Editing a nanobody against a Bacillus DUF1878 family protein

The target, a DUF1878 family protein from Bacillus or possibly one domain of it: METIEKRIERLEYYQKLMLELVDLESWPLHHLVMKRKLSEEEVEELFYLCEELTVEYKNQKAEGFVGFTPLLQDFIGRLNEKLSPLETIEALHKEQLYQPLMLILKHTIIEQHSKSS

The starting binder, a nanobody of 119 residues: EVQLVESGGGLVQPGGSLRLSCAASGFTFNRSQMSWVRQAPGKGLEWVSYIISSFGFKNYADSVKGRFTISRDNSKNTLYLQMNSLRAEDTASYYCARNAGDGFDADVWGQGTLVTVSS

Structure prediction before any mutation:
């Protein structure tokens, strides 16, 4: 009779086998979600955040904003603690999710590092 | 050739239900973000619902939240809209759309399917 613990071990083994069959480099956000052990609810929260900030970015751009440090700070401050901001931005961008937002957030990070050096 | 073909519209009584389908071809459906957009007679376009390519993330306009459900079947390259508790104000042509990579803009549209909610 299979215990709950043994069932979990078998399912984790099947997950390993399935990951060997997929090209994870093409799916870096999927890989990140599994690596950082995000729940479905935590992933939904990430997408709601990105959707809200995409709208805010478009509004600010239409109003003539040229710098987006406060938008980046809002993203970092609301991002799930399990996630690194730059890694998450790159994963979303590579999966073609929220690309305008991700590009401006990455650009803003790069500008901040250039100024601090 | 990129195509989106809607079906499932028709005449329905208030409180009734319909399921719309959108058959997609000519592109990689499982990596595409998809929307339903509607246009009531004599009105502008109204975004109804949005679903991203994976993870099952979906969102809805407030006017349909709780009554409509967007879904997709990547194995059949098909987008769905289940419409329940229909009201007269839901009367519109419903369009399936593929979103461009910049988020909310659509770059491919279907021809639409008419939904009429009337006694």
């Amino acid at each position: 009779m299979e215990t709950i613990e043994k069932r979990i071990e078998r399912l984790e083994y099947y997950q390993k086998l399935m990951l060997e069959l997929v090209d994870l480099e093409s799916w870096p956000l999927h890989h990140l979600v599994m690596k950082r052990k995000l729940s479905e609810e935590e992933v939904e929260e990430l997408f709601y955040l990105c959707e809200e900030l995409t709208v805010e970015y478009k509004n600010q751009k239409a109003e003539g904003f040229v710098g987006f440090t406060p938008l980046l700070q809002d993203f970092i401050g609301r991002l799930n603690e399990k996630l690194s901001p730059l890694e998450t931005i790159e994963a979303l961008h590579k999966e073609q999710l929220y690309q305008p937002l991700m590009l401006i957030l990455k650009h803003t990070i790069i500008e901040q590092h250039s100024k601090s050096s | 050739e990129v195509q989106l073909v809607e079906s499932g519209g028709g005449l329905v009584q208030p409180g009734g239900s319909l399921r719309l389908s959108c058959a997609a071809s000519g592109f990689t459906f499982n990596r595409s973000q998809m929307s339903w957009v509607r246009q009531a007679p004599g009105k502008g376009l109204e975004w109804v619902s949005y679903i991203i390519s994976s993870f099952g993330f979906k969102n809805y306009a407030d006017s349909v939240k709780g009554r409509f459900t967007i879904s997709r079947d990547n194995s059949k390259n098909t987008l769905y809209l289940q419409m329940n508790s229909l009201r007269a104000e839901d009367t519109a042509s419903y369009y399936c759309a593929r979103n461009a990579g910049d988020g909310f803009d659509a770059d491919v549209w279907g021809q639409g399917t008419l939904v009429t909610v009337s006694s």

The site was mostly helical. The binder's CDR2 lay against target L29, H30, V33, V43 and F47 and reached the acidic E44 and E51. CDR1 met target S26, W27, Q96 and L97, while CDR3 sat by target E51, T54, V55 and P100. Numbering runs sequentially along each chain, with no antibody scheme.

All structures and binding effects here were computed rather than measured, and they may be mistaken. Each trial edited the best design so far, which I call the incumbent.

Trial 1. R31->Q changed a CDR1 arginine that hydrogen-bonded to the backbone of target S26 and rested on W27. My guess from the prediction was that binding stayed about the same, and the incumbent remained. The glutamine only grazed target Q96, and binder Q33 slipped off target L97. The contacts did not explain why these losses cost so little.

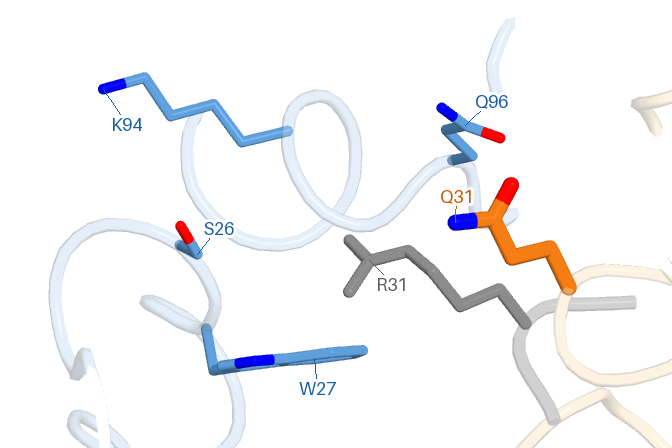
R31->Q near target S26, W27 and Q96, with the old side chain gray, the new one orange and target residues blue. Here and below, any dashes link polar atoms that lie close in one sampled model; the discussion ignores those that don't recur across predictions.

Trial 2. F55->S replaced a CDR2 ring nestled among target L29, H30, V33, V43 and F47. The modelled association deteriorated sharply, and the edit was dropped. No reliable pose emerged. Serine was probably too small and polar to fill this largely hydrophobic pocket.

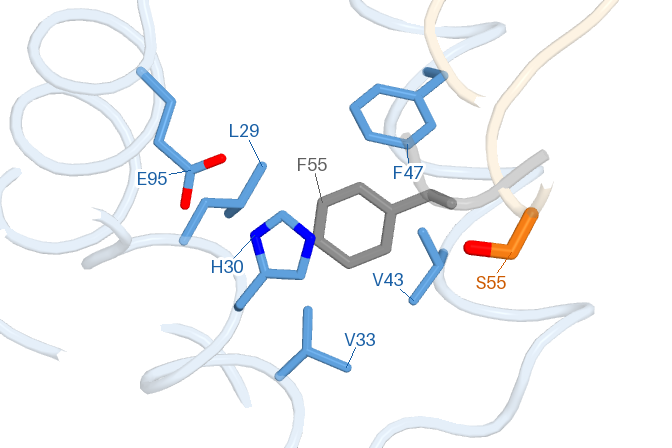
F55->S overlaid on the earlier pose, among target L29, H30, V33, V43 and F47.

Trial 3. F55->D put an acid in place of the same pocket-filling ring. The predicted verdict was a large impairment, so the incumbent stayed. Again the binder found no dependable placement. Aspartate would leave the pocket underfilled, and burying its charge would likely add a penalty.

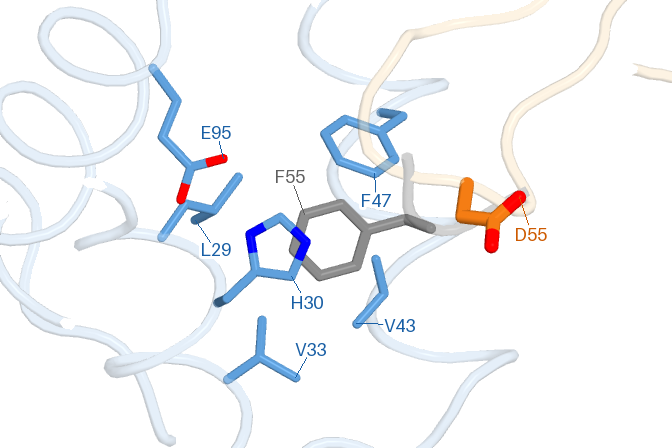
F55->D overlaid on the earlier pose, among target L29, H30, V33, V43 and F47.

Trial 4. S53->G removed a CDR2 side chain that only brushed target L97. By prediction, the binder may well have bound just as before, and the edit was not kept. Glycine made no lasting contact, and binder Q33 again left target L97. The serine apparently contributed little.

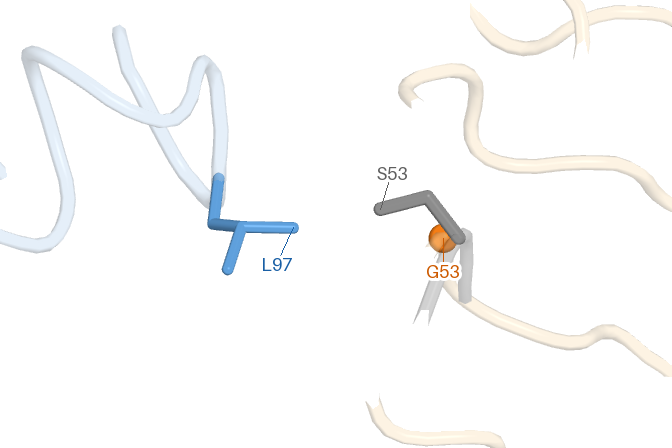
S53->G beside target L97.

Trial 5. S54->W + F57->I changed a serine hydrogen-bonded to target H30 and a ring lying on target E44, F47 and Y48. Relative to the incumbent, this was predicted to be a far poorer binder, and it was discarded. There was no convincing pose. Tryptophan may have crowded target H30, or isoleucine may have covered the helix poorly; the pair could not be separated.

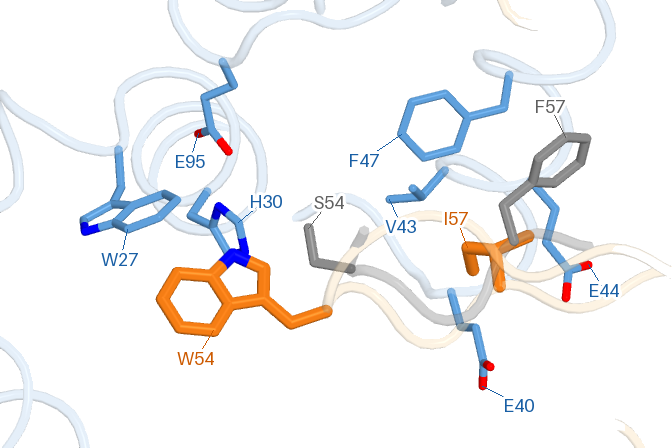
S54->W + F57->I near target W27, H30, E44 and F47.

Trial 6. F57->H + D102->L changed that same ring, along with a CDR3 aspartate resting on target P100. The pair was worth a look because it improved predicted binding, and it became the incumbent. Histidine kept the ring's packing and added hydrogen bonds to target E44 and E51. Leucine settled on target E51 and T54, while binder F104 left target E51. A polar ring and one less negative charge plausibly both suited this acidic surface.

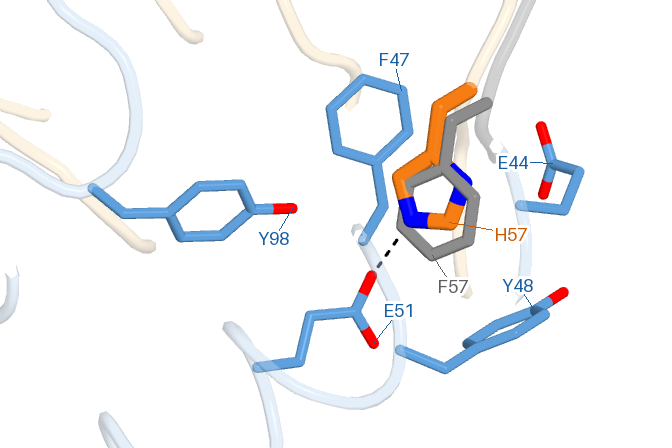
F57->H among target E44, F47, Y48 and E51.

Trial 7. N59->F replaced a CDR2 asparagine hydrogen-bonded to target E51. My reading of the model was that binding weakened, so the edit was set aside. Phenylalanine hardly reached target F47. Binder H57 gained target V43 but lost Y48 and both its hydrogen bonds, suggesting that the bulky newcomer disrupted the polar network around target E51.

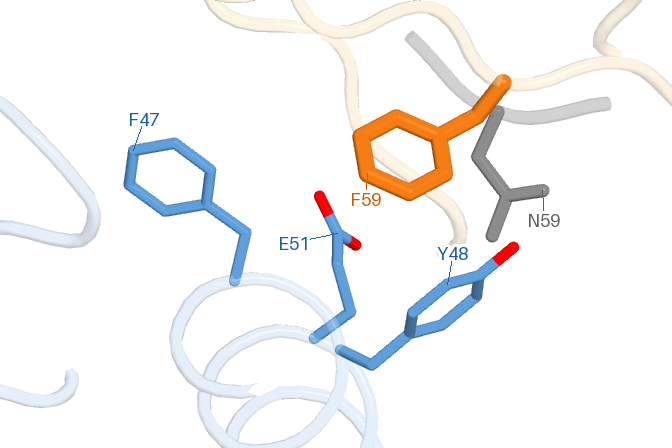
N59->F near target F47, Y48 and E51.

Trial 8. L102->D + F104->D changed the leucine on target E51 and T54 and a ring that by then only skimmed target T54 and K58. The computed association seemed to deteriorate, and the incumbent stood. Binder D104 formed a salt bridge with target K58, but binder D102 merely grazed target P100. The new ion pair apparently could not repay the lost packing.

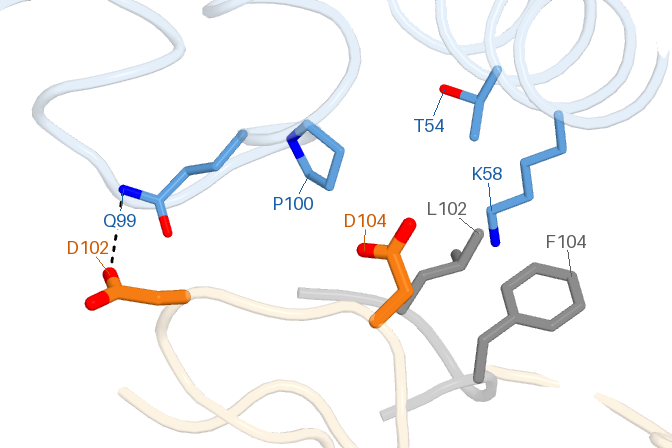
L102->D + F104->D near target T54, K58 and P100, with the old binder overlaid on the new pose.

Trial 9. Y50->F + G101->S changed a tyrosine that lay on target E51 and hydrogen-bonded to E51 and Y98, plus a glycine lightly touching target Y98, Q99 and P100. The prediction was a probable wash, and neither edit was retained. Phenylalanine still rested on target E51, and serine brushed target T54. The tyrosine's hydroxyl seemed dispensable, unless the serine masked its loss.

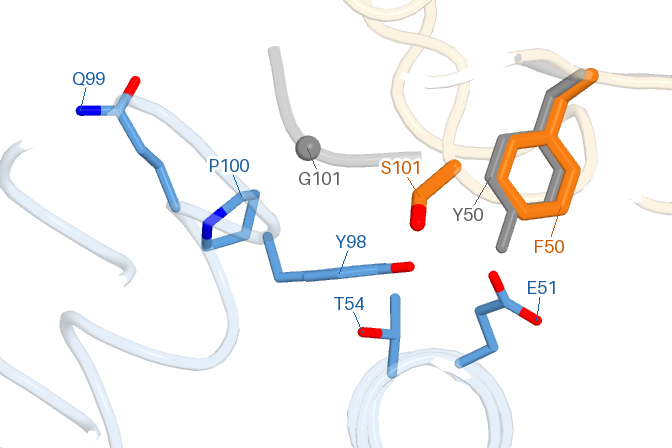
Y50->F + G101->S near target E51, T54 and Y98.

Trial 10. Q33->T + G101->F changed the same glycine and a CDR1 glutamine that bonded to the backbone of target Q96 and leaned on L97. In the model, this binder bound more avidly, and it became the incumbent. Threonine scarcely touched target Q96, but phenylalanine lay against target Y98. Binder I52 also gained target Y98, binder L102 reached target V55, and binder F104 reached target Y57. Broader hydrophobic packing likely helped, though neither edit was tested alone.

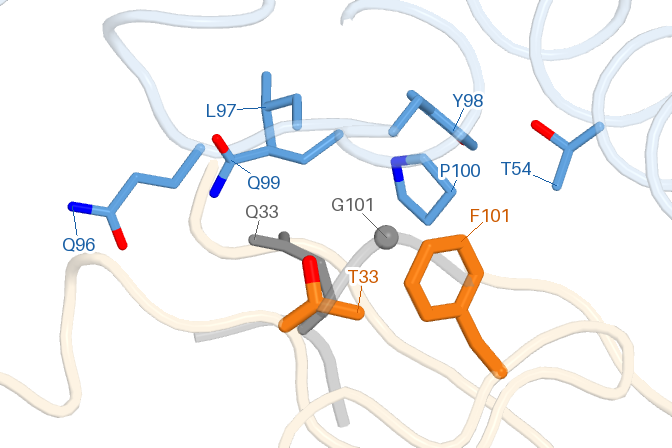
Q33->T + G101->F near target Q96, L97, Y98 and P100.

Trial 11. S54->N changed a serine that now only skirted target H30 and E95. Relative to the incumbent, it made a poorer predicted binder and was dropped. Asparagine pressed against target W27 and H30, but binder I52 lost target Y98. The longer side chain may have nudged CDR2 out of position.

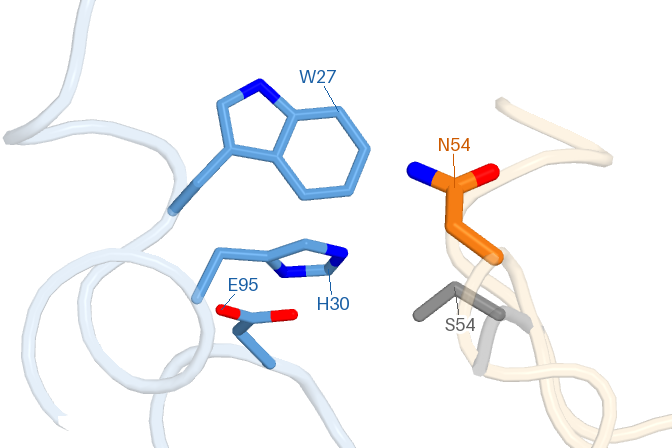
S54->N near target W27, H30 and E95.

Trial 12. S54->T changed that same serine near target H30 and E95. It was worth attention because it improved modelled binding, and it became the incumbent. Threonine packed against target H30 with no losses elsewhere. One added methyl group seemed to fill a space too tight for longer side chains.

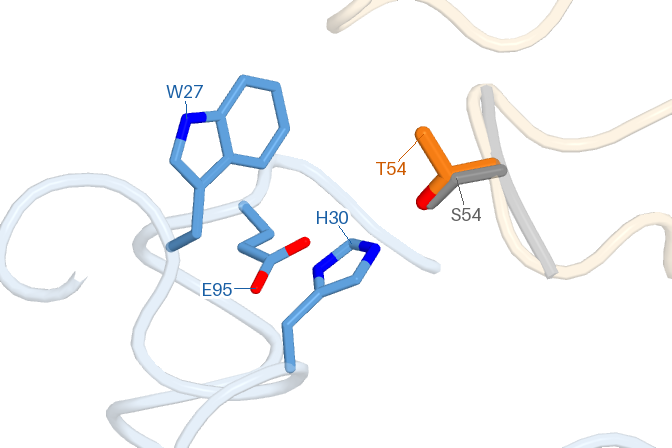
S54->T near target W27, H30 and E95.

Trial 13. R31->V replaced the arginine that bonded to the backbone of target S26 and lay along S26 and W27. My guess, following the prediction, was much weaker binding, and the edit was rejected. No trustworthy pose appeared. Since glutamine had been tolerated earlier, short, branched valine may have been a particularly poor fit, or the evolving interface may have come to rely on arginine.

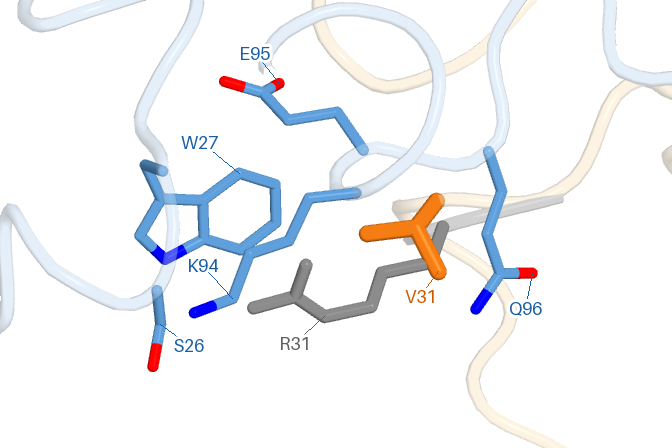
R31->V overlaid on the earlier pose, near target S26, W27 and Q96.

Trial 14. Y50->K replaced the tyrosine that both lay against and hydrogen-bonded to target E51 and Y98. The predicted association deteriorated badly, leaving the incumbent in place. The complex had no reliable pose, although lysine might have paired with target E51. Taken with the earlier phenylalanine, this suggested that the ring mattered most.

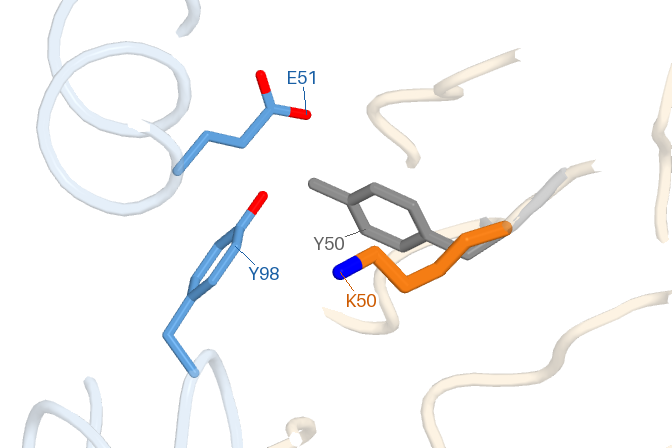
Y50->K overlaid on the earlier pose, beside target E51 and Y98.

Trial 15. L102->D changed only the leucine, now in contact with target E51, T54, V55 and Y98. The computed result was a severe impairment, and the leucine stayed. Aspartate just brushed target V55, and binder I52 lost target Y98. This isolated the leucine's value: an acid probably both forfeited the packing and was repelled by target E51.

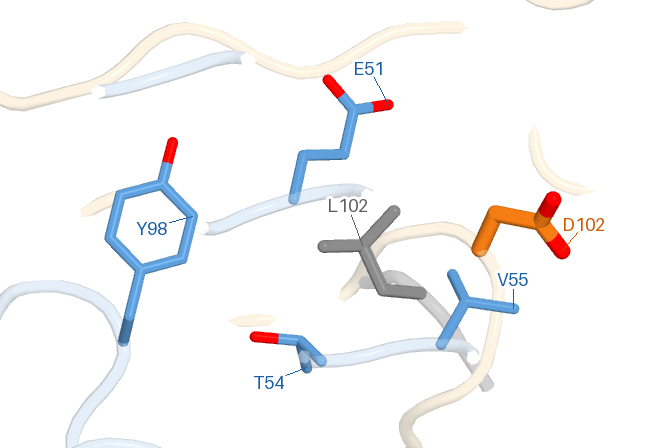
L102->D among target E51, T54, V55 and Y98.

Trial 16. N30->S + R31->K changed an asparagine on target W27 and the arginine on target S26 and W27. By prediction, the binder may well have bound less avidly, so the pair was dropped. Serine made no stable contact, and lysine only grazed target Q96. Target K58 traded its bond with the binder's G103 backbone for one with the F101 backbone and a salt bridge to binder D105, while binder L102 lost target T54 and Y98. Keeping the positive charge was apparently not enough to preserve the pose.

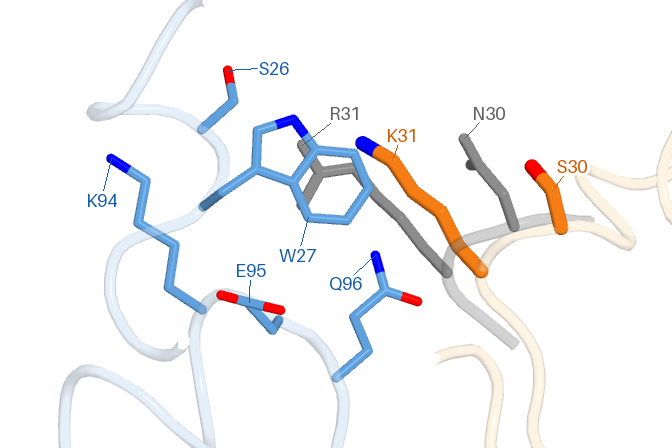
N30->S + R31->K near target S26, W27 and Q96.

Trial 17. N30->V + F55->S changed the asparagine on target W27 and the ring in the pocket by target F47. Against the incumbent, the modelled binder was far poorer and was discarded. No credible pose formed. The serine edit alone had done as much before, so little could be learned about valine.

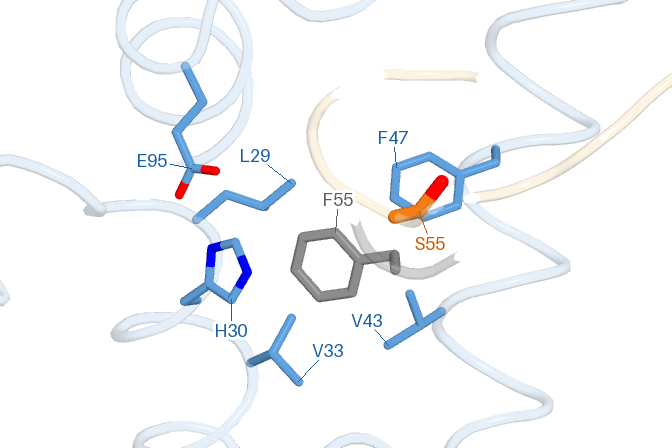
F55->S overlaid on the earlier pose, among target L29, H30, V33, V43 and F47.

Trial 18. F55->W enlarged the ring held by target L29, H30, V33, V43 and F47. It was worth a look because it greatly impaired predicted binding, and it was not kept. Tryptophan retained those neighbours and added a hydrogen bond to target E95. However, binder T54 shifted from target H30 to W27, binder L102 lost target Y98, and binder G103 lost target K58. The larger ring probably fitted only by displacing the rest of the binder.

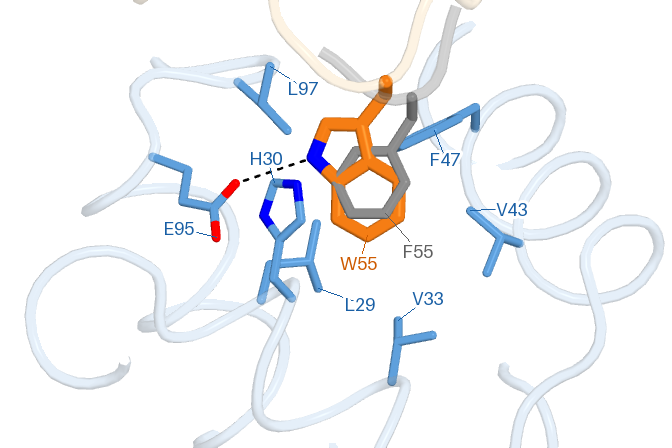
F55->W among target L29, H30, V33, V43, F47 and E95.

Trial 19. S53->R + F101->L changed a serine glancing off target E95 and L97 and the ring on target Y98. My reading was a large drop in predicted binding, and the incumbent stayed. Arginine reached target W27 and the E95 backbone, and leucine still met target Y98. But binder R31 lost its bond to target S26, and binder Y50 and I52 stopped packing against target Y98. Either the added bulk or the missing ring could have been responsible.

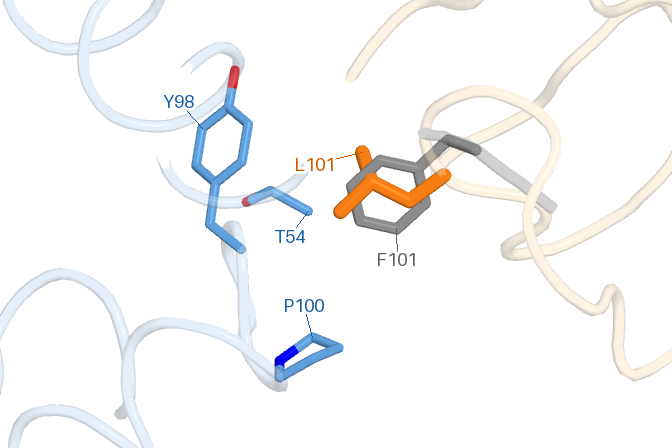
F101->L near target T54, Y98 and P100.

The overall best came from trial 12 and carried Q33->T + S54->T + F57->H + G101->F + D102->L. It was predicted to bind far better than the start, with a confidently modelled interface.

The final sequence: EVQLVESGGGLVQPGGSLRLSCAASGFTFNRSTMSWVRQAPGKGLEWVSYIISTFGHKNYADSVKGRFTISRDNSKNTLYLQMNSLRAEDTASYYCARNAFLGFDADVWGQGTLVTVSS

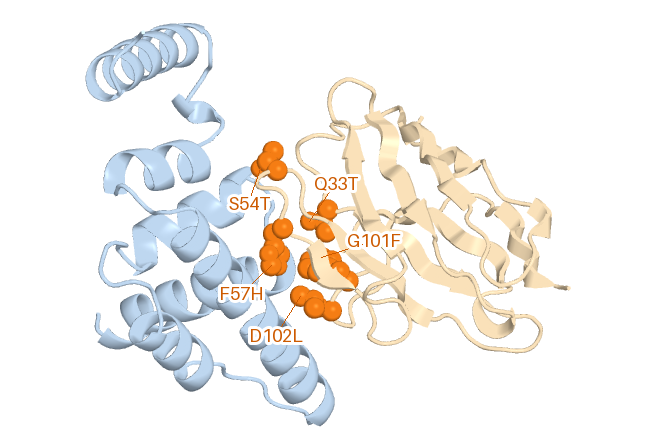
The final complex, with the target pale blue, the binder pale orange and the side chains changed from the start as orange spheres.

So what did this target want? The predictions favored phenylalanine at binder position 55, in the pocket of target L29, H30, V33, V43 and F47; serine, aspartate and tryptophan all fared much worse. Beside it, they favored a compact threonine at binder 54, against target H30. Around target E44 and E51, they favored the hydrogen bonds of binder H57 and N59, with an aromatic ring at binder 50.

They also favored hydrophobic cover for target Y98 and the helix bearing T54 and V55, supplied by binder I52, F101, L102 and F104, with the most direct evidence for L102. Arginine was the safest choice at binder 31, against target S26 and W27. The predictions argued against an acid at binder 102, lysine at 50, valine at 31, and bulk at 54 or 59. A new hydrogen bond or salt bridge brought no predicted gain when it came at the expense of this packing.